The site on UPF0342 protein QX99_01092 from Weissella poses a problem of mixed chemistry. Its largely helical surface sets methionines and aromatic rings among amides and glutamates, so a binder has to cover greasy side chains without stranding their polar neighbours.

The target sequence: MINIYDNVNAVATDLRETAQYKTLRDAVEALNGNAEAKAVFQRFQQAQMEINQSMQAGQEPAPEQVGAWQEIAGEMDKHDALKTMMEAEQAVNQLLMEINNIITKPIAELYGQD

The starting nanobody: QVQLQESGGGLVQAGGSLRLSCAASGGLALFVVLAWFRQAPGKAREFAAGIRNLGDSTDYEDSVKGRFTISRDNAKNTMYLQMNSLKPEDTAVYYCAATVQYFGGGWFQPSSYDYWGKGTQVTVSS

Computed backbone of the complex, before any changes:
Amino acid sequence: MINIYDNVNAVATDLRETAQYKTLRDAVEALNGNAEAKAVFQRFQQAQMEINQSMQAGQEPAPEQVGAWQEIAGEMDKHDALKTMMEAEQAVNQLLMEINNIITKPIAELYGQD
Amino acid sequence: QVQLQESGGGLVQAGGSLRLSCAASGGLALFVVLAWFRQAPGKAREFAAGIRNLGDSTDYEDSVKGRFTISRDNAKNTMYLQMNSLKPEDTAVYYCAATVQYFGGGWFQPSSYDYWGKGTQVTVSS
Repeated sequence: MINIYDNVNAVATDLRETAQYKTLRDAVEALNGNAEAKAVFQRFQQAQMEINQSMQAGQEPAPEQVGAWQEIAGEMDKHDALKTMMEAEQAVNQLLMEINNIITKPIAELYGQD
Repeated sequence: QVQLQESGGGLVQAGGSLRLSCAASGGLALFVVLAWFRQAPGKAREFAAGIRNLGDSTDYEDSVKGRFTISRDNAKNTMYLQMNSLKPEDTAVYYCAATVQYFGGGWFQPSSYDYWGKGTQVTVSS
């Protein structure tokens, strides 16, 4: 009997050894050690949560919320630690997309997709 | 309510170009990740290109890399997909998608997106 979950767990273990994962880990650690950049990231997370609450209530965000978001976006661009983390997240996302393409290829082949 | 609206689709000959637009009510600045997905007849909706609102990072599916360019225009609150060197296999309904939630991966998955346009048809003839 094939246990696909054992192999999936092994992939997750191997993920931790990839250059992409290690770069993201290091970027997160560097952010956590940079009080100013971390504070900006926390403000970003708080603003995102507030906007999400308004949109879930069926409301467009107020002009004040839009302005605050734009200010926070500008603040994030000033911190190399945040830019580095976002680049590292992109690399992990690309890796995950490649893994997904490998896993789903057998299904795509059933429908004649090359 | 926030709504996304695609435009710019149509019929084009192979080797040609199209530029898709996605306008959002309330502006694009609120979204953390913006993306284009496509759905060919009889197939699943698949990631084509994505752009983060912060840091200017872009991602492309391998079959469109080098031919498609995702961008945004803050003054017009519009995201674009420039599609060059079009092939018949690019024929699909193209959807813009967006999310306000920040997370550390998986932006290629449709389930990661909260907001979707209605789609615009792109047909590439041989």

Both chains are numbered sequentially, with no antibody scheme, and mutated residues always belong to the binder. All structures and binding effects here are computed, and only experiment could confirm them.

The first variant combines Y102L and G105L in CDR3. Y102 lies against target F41, F44 and E89 and hydrogen-bonds to E89, while G105 grazes target N93 and L96. The variant is predicted to bind about as well as the start, which remains the working design. L102 keeps the phenylalanines but loses E89. Binder F103 gains target F41, M85 and M86, perhaps compensating.

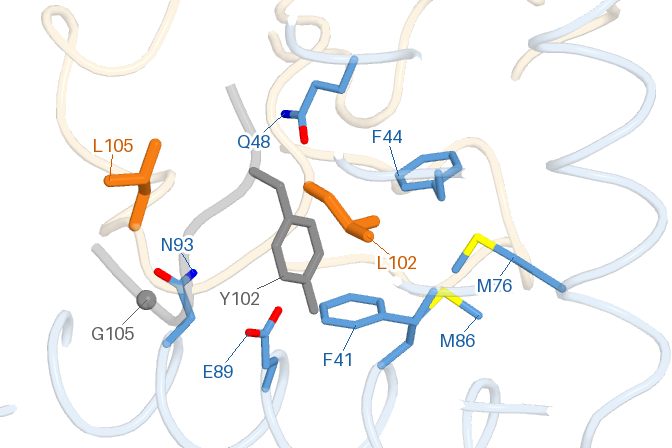
Y102L and G105L near target F41, F44, E89 and N93, with old side chains gray, new ones orange and target residues blue. Only one of the repeated predictions is pictured each time, with dashes for its possible hydrogen bonds; only those that persist from model to model count as bonds in the text.

F108L shrinks a CDR3 ring that rests on target L96, M97 and N100. It leaves the predicted hold looser, and F108 stays. No reliable pose emerges, though leucine plausibly covers too little of this patch.

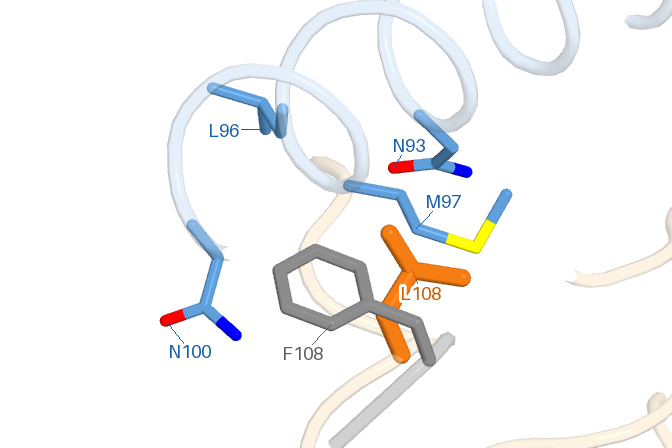
F108L beside target L96, M97 and N100.

Y102R and F108W alter both the tyrosine at target F41, F44 and E89 and the phenylalanine at target L96, M97 and N100. Together they weaken predicted binding and are dropped. Without a dependable pose, the effects of charge and bulk cannot be separated.

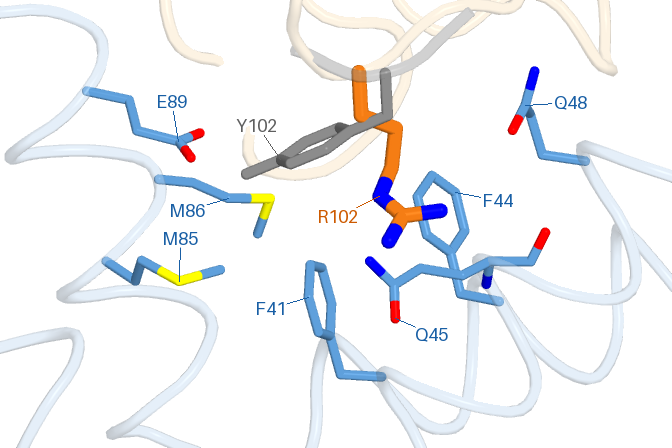
Y102R, overlaid on the earlier design's pose, near target F41, F44 and E89.

Next come F31L, G55F, Y102F and G105D. In CDR1, F31 touches target M55, and in CDR2, G55 skims target D77 and M86. Y102 and G105 sit as before. The variant is predicted to bind worse and is set aside. Its placement is uncertain, and no single mutation can be blamed.

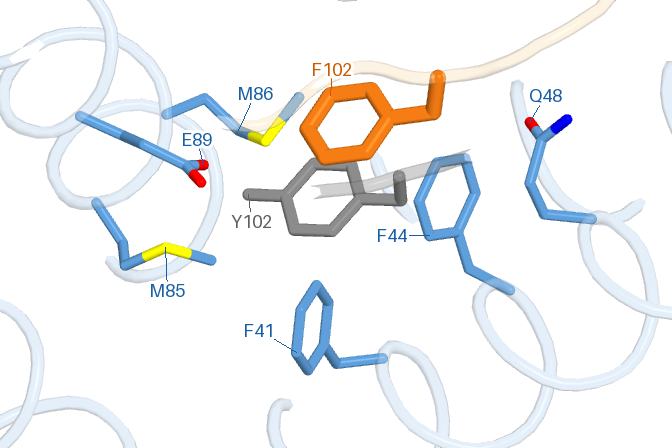
Y102F near target F41, F44 and E89.

R52N replaces a CDR2 arginine that forms a salt bridge with target E89, leans on M86 and hydrogen-bonds to its backbone. The modelled hold loosens, so R52 stays. There is no trustworthy pose, but a short, neutral asparagine probably cannot replace arginine's reach and charge.

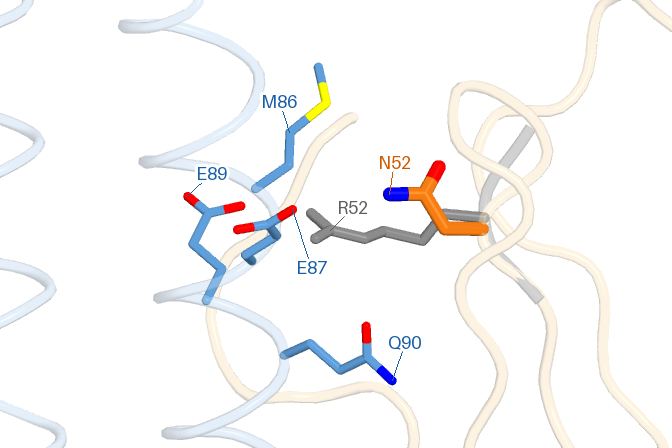
R52N near target M86, E89 and Q90.

F31Y adds a hydroxyl to the ring on target M55. It leaves predicted binding essentially unchanged and is not adopted. Tyrosine makes the same contact, and its hydroxyl appears to add nothing.

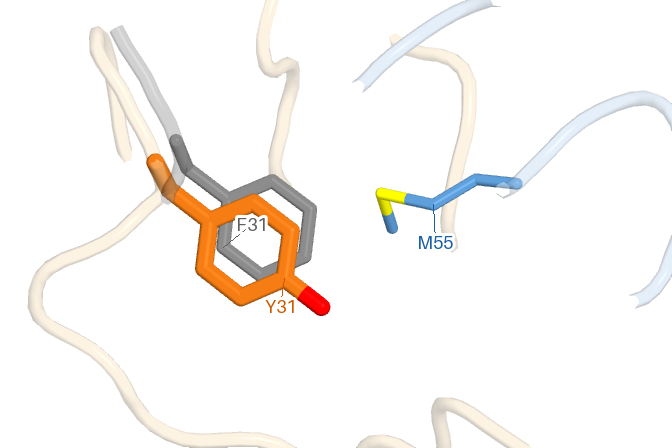
F31Y beside target M55.

Y115T removes a CDR3 ring that also touches target M55. The variant is expected to bind about as well, and the working design stands. Threonine hardly reaches the methionine, while binder L30 gains target W69. Either the ring matters little here or that gain offsets it.

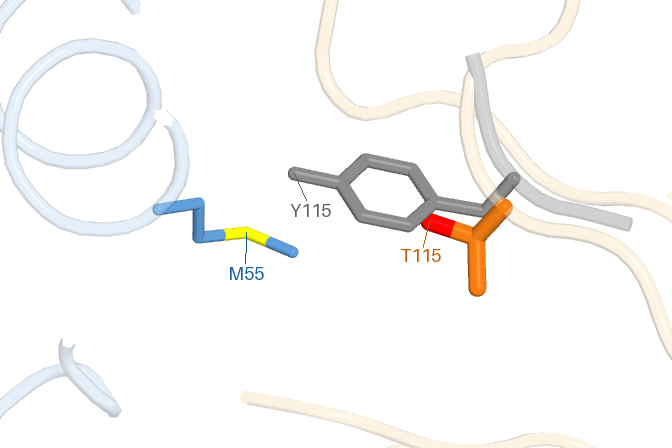
Y115T beside target M55.

G26F places a ring in CDR1 where glycine only brushes target E60. It tightens the predicted hold and gives a new working design. F26 settles against target M55, E60 and P61, and binder L30 picks up target W69. The likely benefit is burial of helix and loop surface that glycine leaves open.

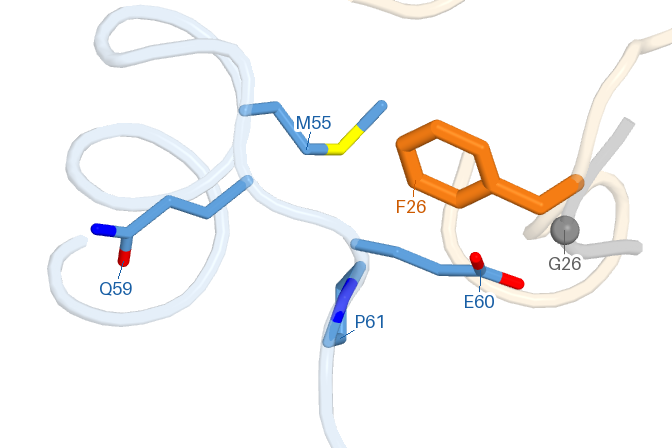
G26F with target M55, Q59, E60 and P61.

W107T and F108W change neighbouring CDR3 rings. W107 lies on target E89 and N93, with a backbone hydrogen bond to N93, and F108 covers target L96, M97 and N100. The pair weakens computed binding and is discarded. W108 keeps the same partners, while T107 adds a hydrogen bond to N93 but loses E89. Lost coverage may be the cost, though neither mutation is isolated.

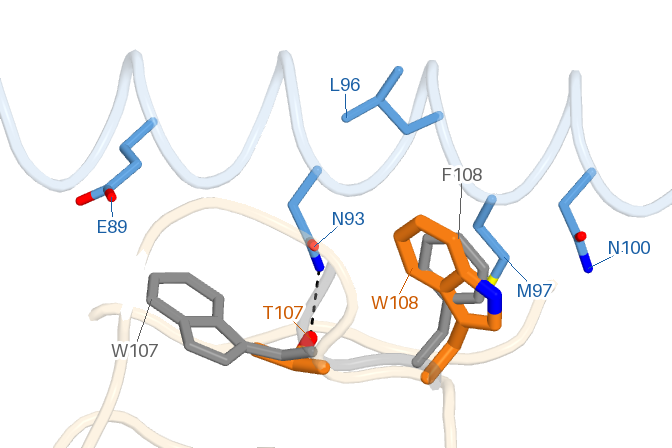
W107T and F108W along target E89, N93, L96, M97 and N100.

D59G strips a CDR2 side chain that, in the working design, only skims target Q90 and N93. The variant is predicted to bind worse, so D59 remains. Glycine grazes target Q90 and Q94, and binder Y102 loses target F41. The faint local contacts do not explain the result.

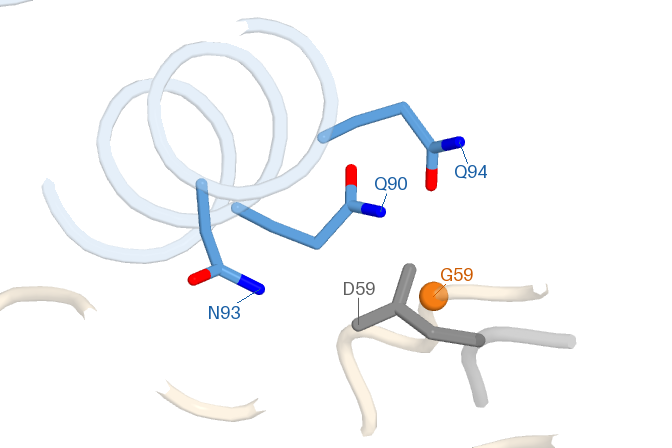
D59G near target Q90, N93 and Q94.

F108L returns, now alongside F26, again replacing the ring on target L96, M97 and N100. The predicted hold is looser, and the mutation is rejected. Leucine reaches only M97, supporting the idea that this patch needs a broader side chain.

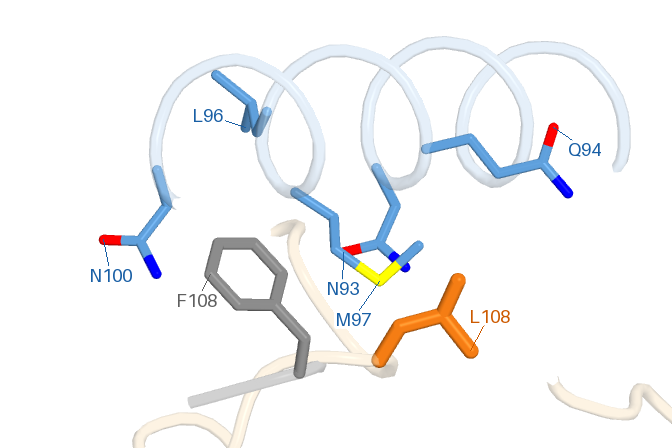
F108L with target L96, M97 and N100.

L30F, F31L, S57G and V100G span all three CDRs. L30 contacts target I51, P61, V66 and W69, F31 meets target M55, and S57 meets target Q90. V100 touches target N52 and M55, and its backbone hydrogen-bonds to target Q48. The set strengthens predicted binding and is carried forward. F30 keeps leucine's partners and adds a backbone hydrogen bond to Q48, and L31 retains M55. Both glycines shed packing, while binder Q1 and V2 make new contacts with target Q56 and M55. A better-filled hydrophobic patch may help, but the credit belongs to the group.

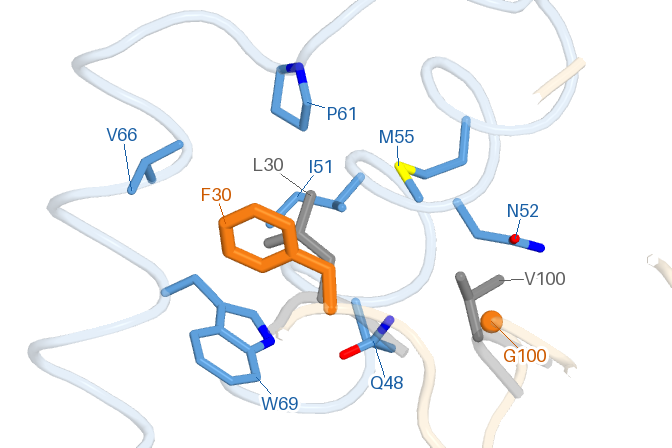
L30F and V100G among target Q48, I51, N52, P61, V66 and W69.

W107Q exchanges the indole lying over target E89, Q90 and N93 for an amide. The variant is predicted to bind worse, and W107 stays. Glutamine keeps the backbone bond to N93 and adds another hydrogen bond, but loses the packing. As with threonine, polar bonding seems a poor substitute for a broad ring.

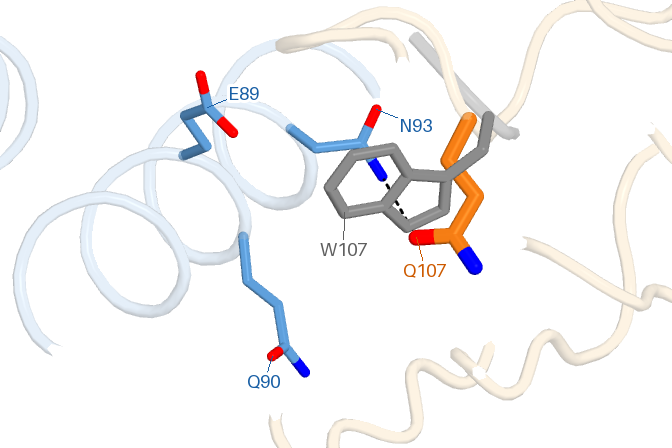
W107Q near target E89, Q90 and N93.

F26L and Y102W come together. F26 now spans target M55, G58, Q59 and E60, while Y102 touches target F41 and hydrogen-bonds to E89. The modelled hold slackens, and neither is kept. L26 retains only M55, and W102 meets F41, M86 and E89 without the hydrogen bond. Binder Y115 also loses target M55 and Q56. Uncovering the loop is one plausible cause.

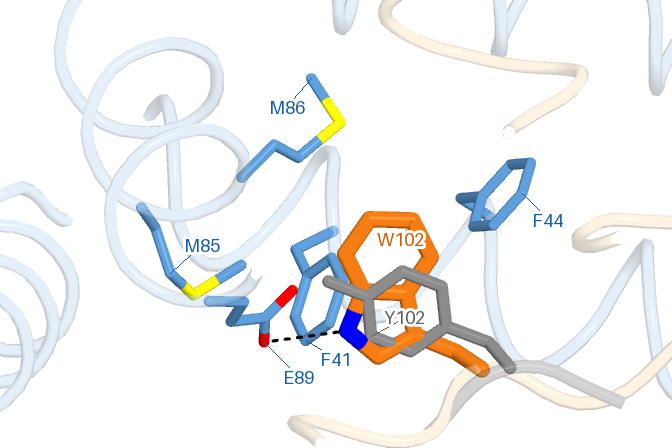
Y102W near target F41, M86 and E89.

The next variant carries F26G, F30L, Y102L and G104V. F26 covers the target loop, F30 sits among target I51, P61, V66 and W69, Y102 bonds to target E89, and G104 grazes it. Predicted binding weakens, and the working design is unchanged. G26 hardly reaches the loop, L30 loses P61 and the Q48 bond, and L102 loses E89, although V104 gains a backbone bond there. The loss fits the earlier benefit of F26 without isolating it.

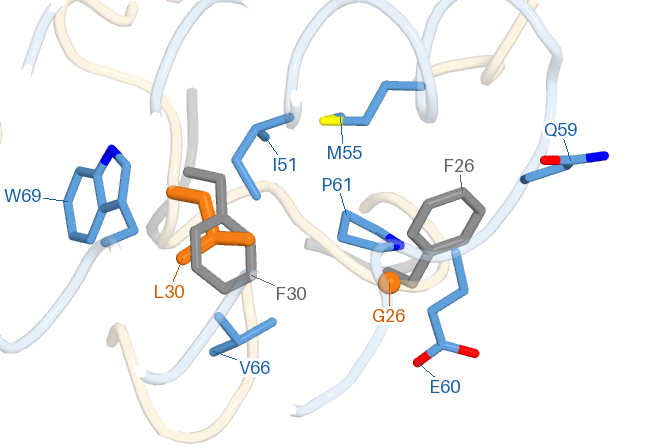
F26G and F30L near target I51, M55, E60, P61, V66 and W69.

G105L and G106L fill out adjacent CDR3 glycines. G105 brushes target N93, and the G106 backbone hydrogen-bonds to it. The variant is predicted to bind better and becomes the working design. The backbone bond passes to L105, L106 only skims target N93 and L96, and binder Y102 regains packing on target E89. With so little new side-chain contact, a shift or stiffening of the loop is a possible explanation.

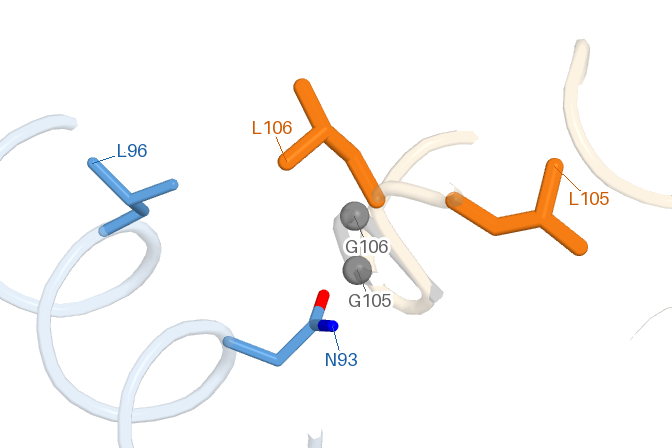
G105L and G106L beside target N93 and L96.

G100P replaces the CDR3 glycine whose backbone hydrogen-bonds to target Q48. It tightens the predicted hold and is kept. Proline preserves that bond and adds contact with target N52, while binder V32, F103 and L106 gain target W69, F44 and L96, respectively. Its ring may restrain the loop in a shape that fits.

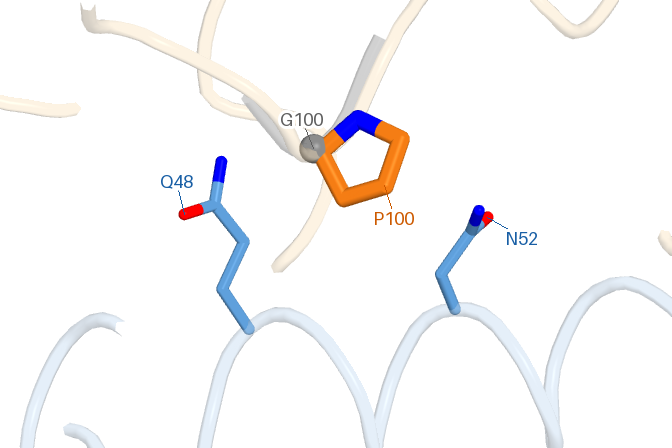
G100P with target Q48 and N52.

This last variant is the best overall, with a confidently modelled interface and far better predicted binding than the start. It carries G26F, L30F, F31L, S57G, V100P, G105L and G106L.

The final sequence: QVQLQESGGGLVQAGGSLRLSCAASFGLAFLVVLAWFRQAPGKAREFAAGIRNLGDGTDYEDSVKGRFTISRDNAKNTMYLQMNSLKPEDTAVYYCAATPQYFGLLWFQPSSYDYWGKGTQVTVSS

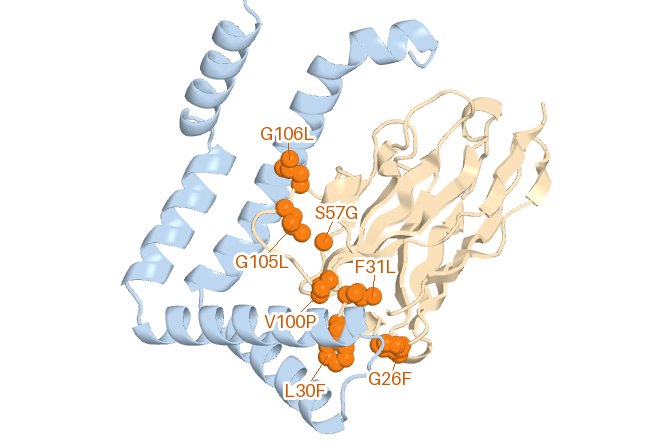
The final complex, with the target pale blue, the binder pale orange and side chains that differ from the start as orange spheres.

The predictions favor broad rings over this target's greasy and polar surfaces alike. Binder F26 covers target M55 and the adjoining loop, W107 lies across target E89, Q90 and N93, and F108 spans target L96, M97 and N100. Binder F30 occupies the patch around target W69, and F103 the one around target F41 and F44, though neither is tested alone. Proline suits position 100 and the leucine pair suits 105 and 106, with backbone hydrogen bonds to target Q48 and N93 preserved.

The models also favor keeping binder R52, although it ends up bonded to target Q90 rather than E89, and D59, for less clear reasons. Position 31 accepts several side chains, position 115 tolerates threonine in the starting design, and no variant replacing Y102 brings a gain. The changes to avoid are shrinking the rings at 26 and 108, shortening R52, removing the D59 side chain, and trading the tryptophan at 107 for a small polar residue.